Substitutions in a minibinder against an Actinomycetota phosphoesterase

The surface that the binder covered on this Actinomycetota phosphoesterase was made of helical segments, neighboring beta strands and the loops between them. It mixed aliphatic side chains with lysines and acidic residues. The binder was a minibinder of 81 residues.

Target sequence: MRIGVISDTHVKTEEDLDRLTEIVHCHFKEINIILHSGDMVDLRVLEVLKDVAKTVAVRGNMDFPDTKKVLPEKIVVEVGGCKIGMMHGWGSPVDLPQRVRREFSDVDCIVFGHSHSFYNQVIDNVLLFNPGSAMDRAFTGQNSLGFLDIDESTDKNCGSISGKIVKI

Starting binder sequence: QRIRVRIELPEALVRDGKRHRPLISLGKLVPAQFALISPDGRYAQIEFRASPDSPPVGRLRGEFDPAKRTATFDLDSFEPQ

This is the structural model for those sequences.
């Protein structure tokens, strides 16, 4: 089982939306679900993602007020026996993974965003995964997206979940 | 594989019965979405509507945990109207 993970798309123009379309059609092939961990900003991002796979999203700090009314702050996705928490994140990037880790219990993985820096490490037996920013050119030197792979051969609780960062 | 989502709903929805718009996509469906909690507080549903004032075109139903203010939905259990 493979999950597409994307964040901090910051789509503002038609040109941005066209580029996002190219990115997701190029990279998100044969995936079961897309997770967007916030800061779209344009809700039409979801139209692009929904053409590819079932999509679940959370609100980000820069999303418009009307967008924030539509998106949850936190979500837990249960798939392949694994539990994946998702939230955007807040504040300084310095210890963001540790702060986000404390926001969930009884999960195997936490997907977040906010920092625009990719992250793929285990904290207290939970995978912390930030796909980075797919579209930001102002604050990061490297755009990225990600995948989560779940071992579907297990038929009990989460067998394994691993992350992959893709530089784009 | 069965995909379930657990969503924390706003305290205002639980306390005051206001609609909450959880954004969950089901393929190419793009109707207005509203989470509603049953009057007895035991379950929740997401209604899919063509517009806010239209009748529902379908729904997802799930259990509600009032202590955590969370609702759980099976994305494959969509019920068209």
């Amino acid at each position: 089982m493979r999950i597409g993970v994307i964040s901090d798309t910051h789509v503002k123009t038609e040109e941005d939306l066209d580029r996002l379309t190219e990115i997701v059609h190029c990279h998100f092939k044969e995936i079961n679900i897309i997770l967007h961990s916030g800061d779209m900003v344009d809700l039409r991002v979801l139209e692009v993602l929904k053409d590819v796979a079932k999509t679940v999203a959370v609100r980000g700090n820069m999303d418009f007020p009307d967008t924030k009314k539509v998106l949850p702050e936190k979500i837990v996705v249960e798939v392949g026996g694994c539990k994946i928490g998702m939230m955007h994140g807040w504040g300084s990037p310095v210890d963001l993974p540790q702060r986000v880790r404390r926001e969930f219990s009884d999960v195997d993985c936490i997907v977040f965003g906010h920092s625009h820096s990719f992250y793929n490490q285990v904290i207290d037996n939970v995978l912390l995964f930030n796909p980075g920013s797919a579209m930001d050119r102002a604050f990061t030197g490297q755009n990225s997206l990600g995948f989560l792979d779940i071992d579907e051969s297990t038929d009990k609780n989460c067998g394994s979940i691993s992350g992959k960062i893709v530089k784009i | 594989q069965r995909i379930r989502v657990r969503i924390e709903l706003p305290e205002a929805l639980v306390r005051d019965g206001k609609r909450h718009r959880p954004l969950i996509s089901l393929g190419k469906l793009v109707p207005a979405q509203f989470a509603l909690i049953s009057p007895d507080g035991r379950y929740a549903q997401i209604e899919f509507r063509a517009s806010p004032d239209s009748p529902p075109v379908g729904r997802l139903r799930g259990e509600f945990d009032p202590a955590k203010r969370t609702a759980t939905f099976d994305l494959d259990s969509f019920e068209p109207q």

All structures and changes in binding described here were predicted by a computational model, not observed in an experiment. Each mutant was made from the best design so far, the baseline, and compared with it.

The first mutant carried V5T, in the binder's first strand. The starting design could not be placed reliably on the target, so V5 had no assignable partners. The substitution was computed to be unfavorable. Threonine put a hydroxyl in place of a methyl group, but the binder's position remained uncertain, and no contact explained the result.

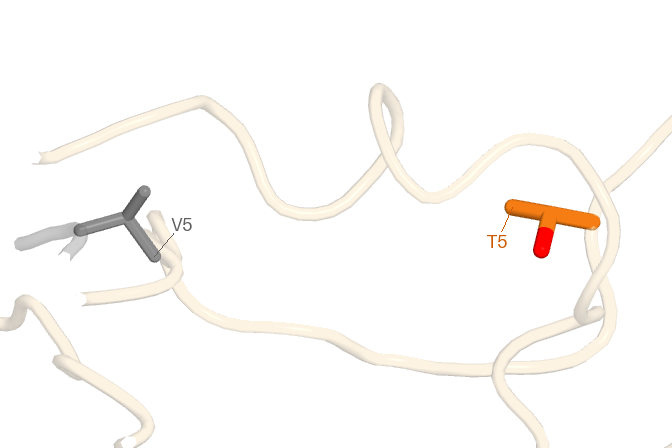
V5T, with the old binder laid onto the new pose, the old side chain gray and the new one orange; target residues, blue when shown, were too distant to draw. Dashes in these pictures mark polar contacts in a single prediction; some don't hold up in repeat predictions, and the text doesn't count them.

I3N replaced a loop isoleucine just before that strand, also without defined contacts. This mutant came out behind in the prediction. It had no reliable pose either, so a cost from losing hydrophobic bulk was only a guess.

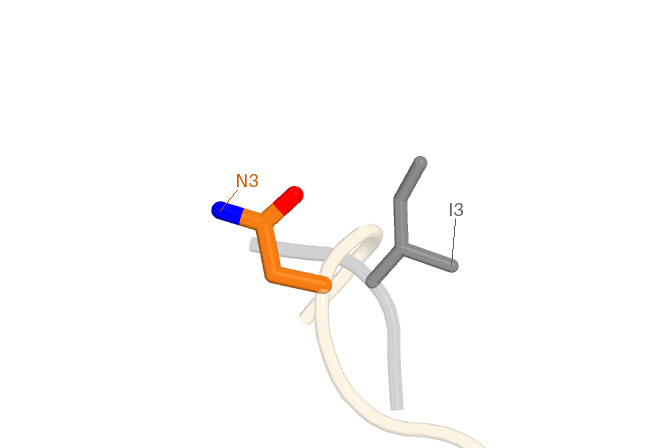
I3N, with the old binder laid onto the new pose and no target residue near enough to draw.

I3L exchanged the same isoleucine for its isomer, and was predicted to diminish binding. The placement was again unresolved. Since both a polar and a hydrophobic replacement fell behind, isoleucine's beta-branched shape may have mattered.

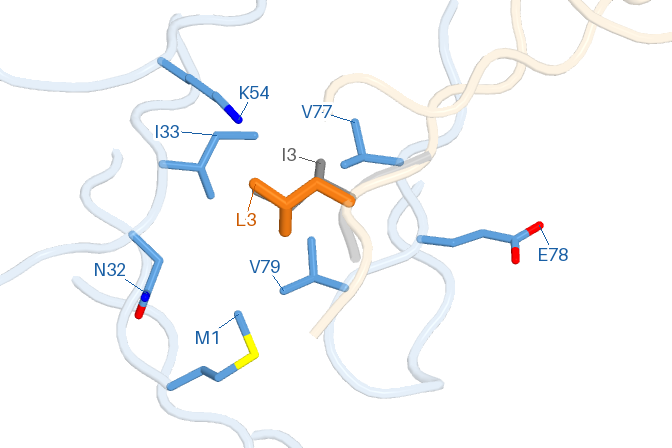
I3L, with target M1, N32, I33, K54, V77, E78 and V79.

The next mutant combined R6E in the first strand with L29Y in a loop, where neither original residue had assignable contacts. Predicted binding was about unchanged, and the starting design remained the baseline. A pose did emerge, in which E6 made a backbone hydrogen bond with target V76 and Y29 lay against target L43 and V70. The two substitutions could have been neutral or could have offset each other.

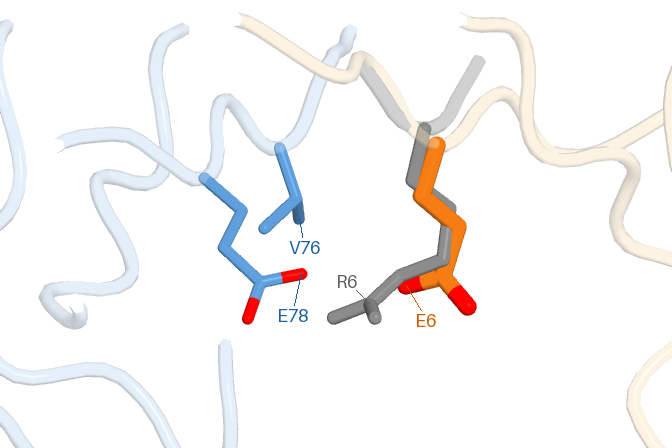
R6E, with target V76 and E78.

K28P put proline in place of a loop lysine with no defined partners. It was predicted to boost binding and became the baseline. The binder now had a defined position, although P28 made no persistent contact with the target. Proline restricts the backbone, so it may have helped by organizing the loop.

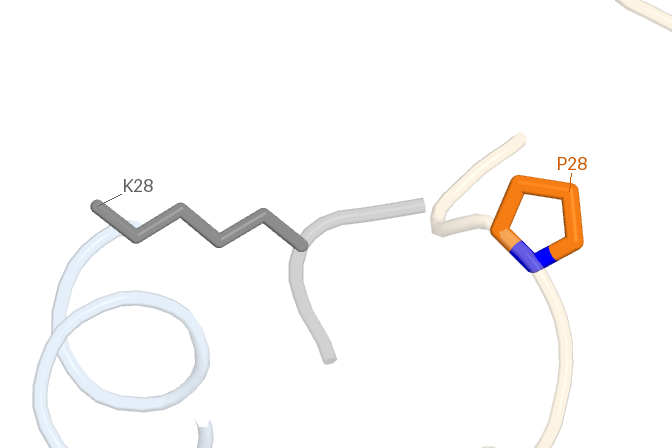
K28P, with the old binder superposed on the new pose and no target residue within drawing range.

R4N changed a first-strand arginine that rested against target E78, forming both a salt bridge and a backbone hydrogen bond with it. The computed effect was unfavorable. The mutant could no longer be placed with confidence, which suggested that the long, positive side chain had helped hold the two strands together.

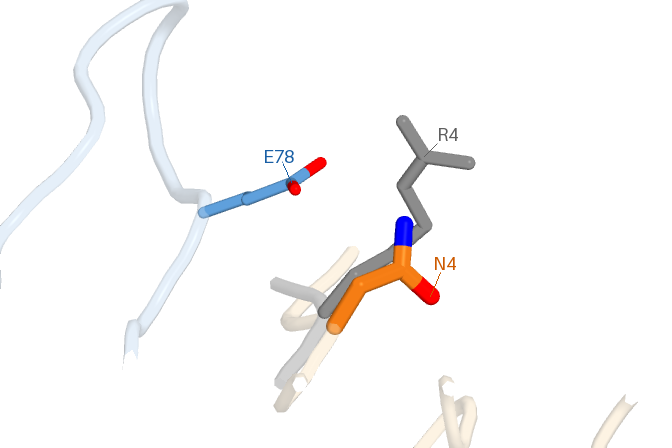
R4N, with target E78.

R21Q removed the charge from a loop residue that had no lasting target contact. The mutant came out ahead in the prediction, and Q21 was carried forward with P28. The glutamine found no steady partner either, so direct contacts did not account for the gain.

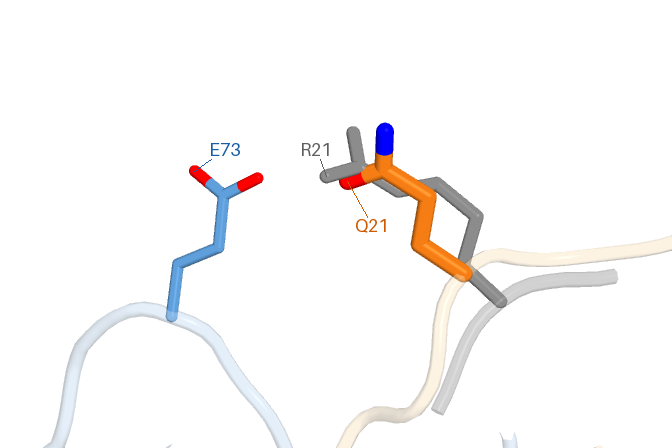
R21Q, with target E73.

R6H and D76E were made together. Binder R6 lay against target V76, hydrogen-bonded to it through the backbone and formed a salt bridge with target E78, though it also sat near the positive target K83. Binder D76, in a loop, formed a salt bridge with target K54. The pair was predicted to be damaging. H6 kept the V76 contacts and hydrogen-bonded to E78, while E76 merely leaned on K54. Losing the salt bridges was a plausible cause, but neither substitution could be singled out.

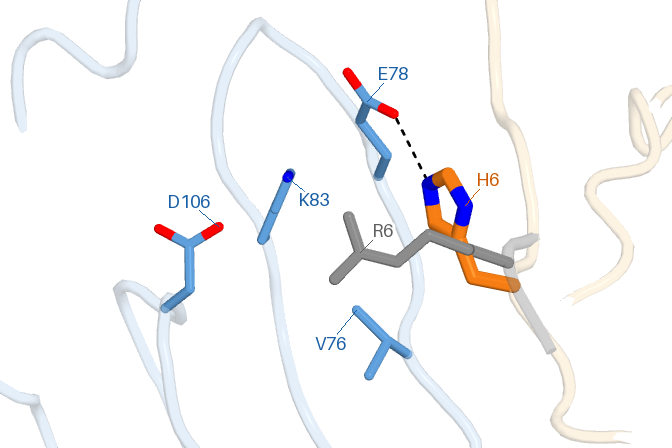
R6H, with target V76, E78, K83 and D106.

Q33D altered a second-strand glutamine that only grazed target V70. It was computed to be strongly unfavorable. D33 had no steady contact, binder S25 lost its hydrogen bond to the backbone of target A57, and binder L29 left target L43 and L46. Aspartate is a poor strand former and may have disturbed the support for that loop.

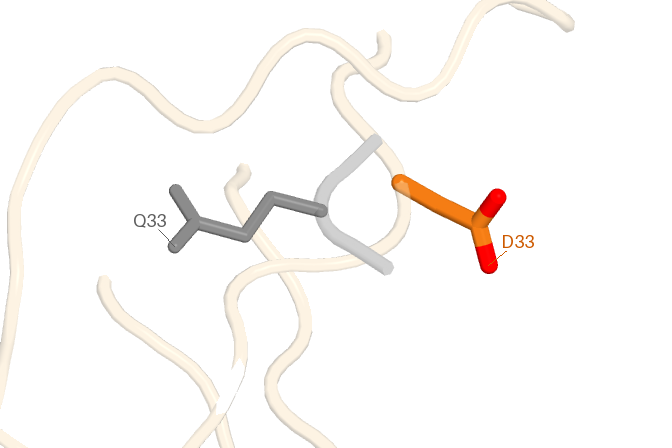
Q33D, with the old binder laid onto the new pose and no target residue close enough to show.

P31F and P66A replaced two loop prolines, of which P31 brushed target K69 and V70 and P66 had no regular partner. This mutant came out far behind in the prediction. Neither new residue engaged the target, binder S25 lost its hydrogen bonds to target K50 and A57, and binder L29 came off target L43. Looser loops were a possible cause, with either substitution or both responsible.

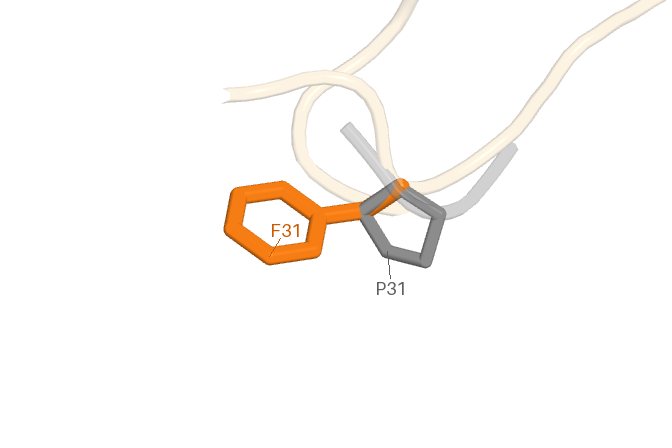
P31F, with the old binder superposed on the new pose and no target residue near enough to draw.

F34L shrank a second-strand residue that made no sustained contact with the target. The change was predicted to diminish binding. Leucine made no such contact either, so the cost may have arisen within the binder's own fold.

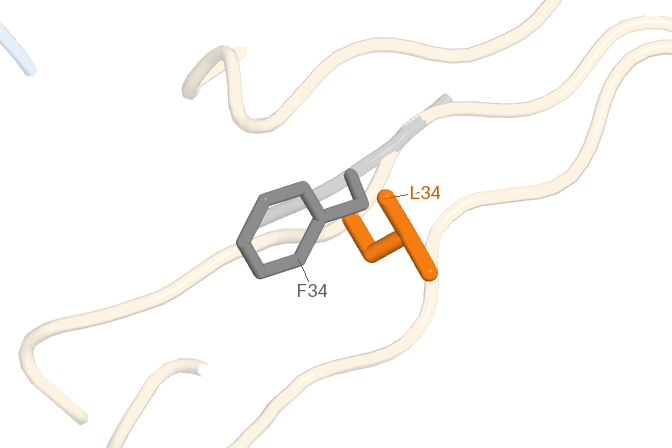
F34L, with the old binder laid onto the new pose and no target residue within drawing range.

I24T changed a loop isoleucine that lightly touched target V70, P72 and I75. It came out behind the baseline in the prediction. T24 skimmed target V70, L71 and P72, and binder R4 gained packing against target E78. A smaller, polar side chain probably suited these nonpolar neighbors less well.

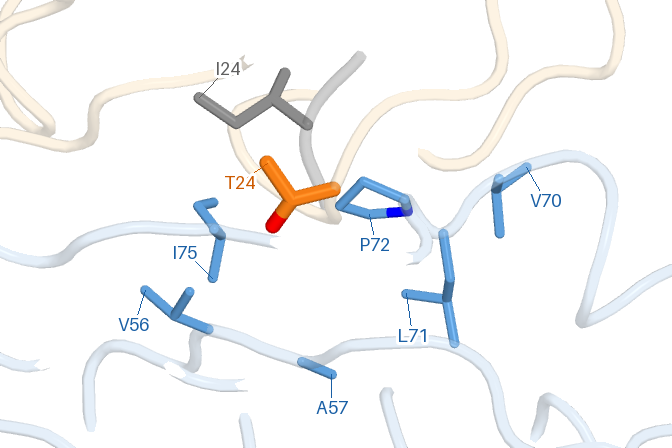
I24T, with target V56, A57, V70, L71, P72 and I75.

P22L was paired with D40S. The loop residue P22 sat against target K69, V70 and L71, whereas D40, in the second strand, had no stable target contact. The combination was predicted to be advantageous and became the baseline. L22 only brushed target V70 and P72, and S40 remained unengaged, but the pose shifted. Binder I7 now met target P72, binder Q21 met target V70, and binder L23 took over from L29 against target L43. Binder S25 gave up its hydrogen bonds to target K50 and A57. The new packing may have outweighed those losses, though neither substitution was tested alone.

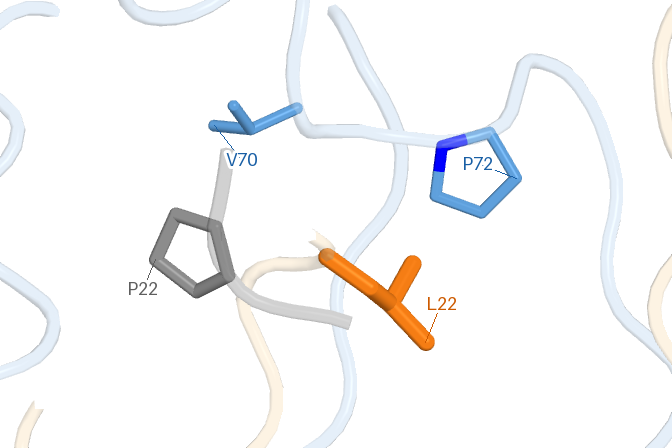
P22L, with target V70 and P72 and the old binder laid onto the new pose.

R4H and L26T replaced the arginine paired with target E78 and a loop leucine in slight contact with target K54. Together they were predicted to diminish binding sharply. H4 kept the backbone hydrogen bond but not the salt bridge, T26 still grazed K54, and binder L22 settled against target P72. The missing charge pair echoed R4N as a likely cause, although L26T could also have contributed.

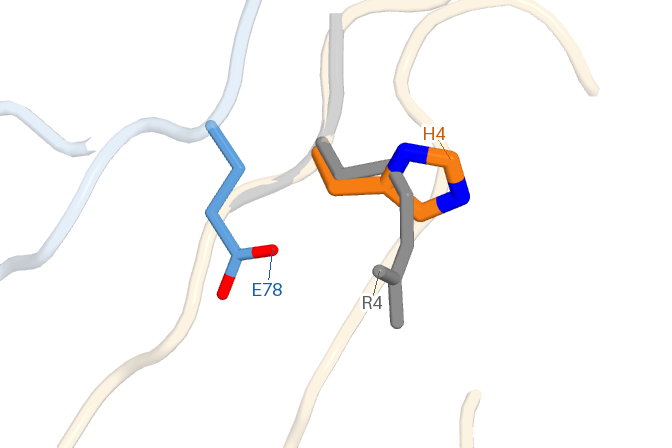
R4H, with target E78.

L26N and G27M changed that same leucine and the adjacent glycine, which lightly touched target K50, A53 and K54. The computed result was highly unfavorable. N26 lay against target K50 and T55 and hydrogen-bonded to target A53 and T55, while M27 found no steady partner. Binder Q1 and V5 gained contacts with target E152 and V56, respectively, but binder L23 lost target L43 and L46, and binder I24 lost V56. The added hydrogen bonds apparently did not repay the lost hydrophobic packing, and the two substitutions could not be separated.

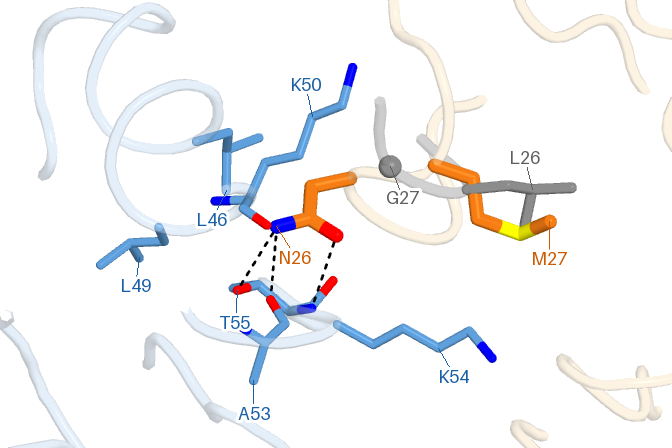
L26N and G27M, with target L46, L49, K50, A53, K54 and T55 and the old binder laid onto the new pose.

I24A shortened the isoleucine that, in the shifted pose, rested on target V56. It was predicted to be severely damaging. A24 made a backbone hydrogen bond with target V70, but binder I7, Q21 and L23 lost their packing against target P72, V70 and L43, respectively. Taken with I24T, this suggested that hydrophobic bulk at position 24 helped seat the loop.

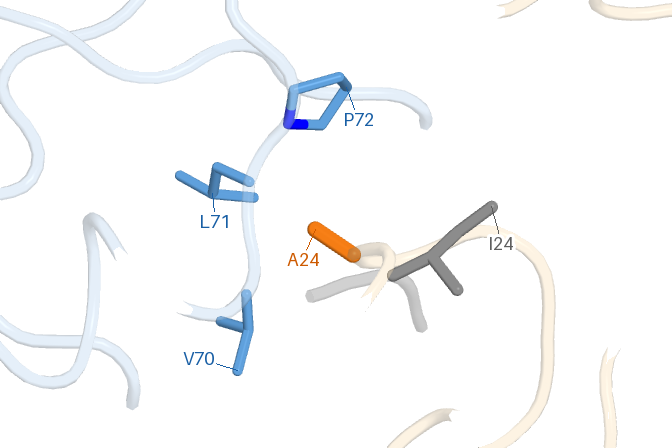
I24A, with target V70, L71 and P72 and the old binder laid onto the new pose.

The best design overall carried R21Q, P22L, K28P and D40S. It came out far ahead of the start in the prediction, with a confidently modelled interface.

Final binder sequence: QRIRVRIELPEALVRDGKRHQLLISLGPLVPAQFALISPSGRYAQIEFRASPDSPPVGRLRGEFDPAKRTATFDLDSFEPQ

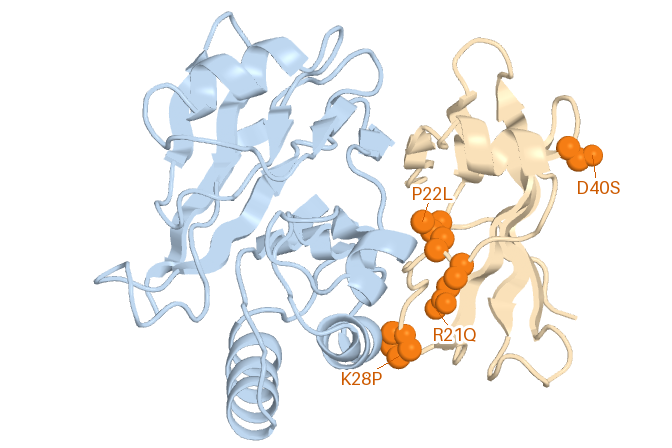
The final complex, with the target pale blue, the binder pale orange and the side chains that differ from the start as orange spheres.

For this target, the predictions favored a binder strand that paired through the backbone of positions 4 and 6 with target E78 and V76. Arginine at position 4 added a salt bridge to E78, while the case for arginine at position 6 was less clear. Branched hydrophobic residues flanked this pairing, with binder I3 against target N32, I33 and V79, binder V5 against target I75, and binder I7 against target P72 and I75.

The predictions also favored a loop that brought large aliphatic side chains to the neighboring nonpolar surface. Binder L23 covered target L43, L46, V70 and L71, and binder I24 covered target V56. Around them, binder Q21 met target V70, binder S25 made a backbone hydrogen bond with target T55, and binder P28 rested on target D51. From another loop, binder D76 formed a salt bridge with target K54, with binder L75 against the same lysine.

The changes to avoid, by these predictions, were smaller or polar residues at position 24, replacement of I3, R4 or F34, and aspartate at position 33. Double mutants that lost the salt bridges, removed P31 and P66, or traded the loop's hydrophobic packing for hydrogen bonds were also disfavored.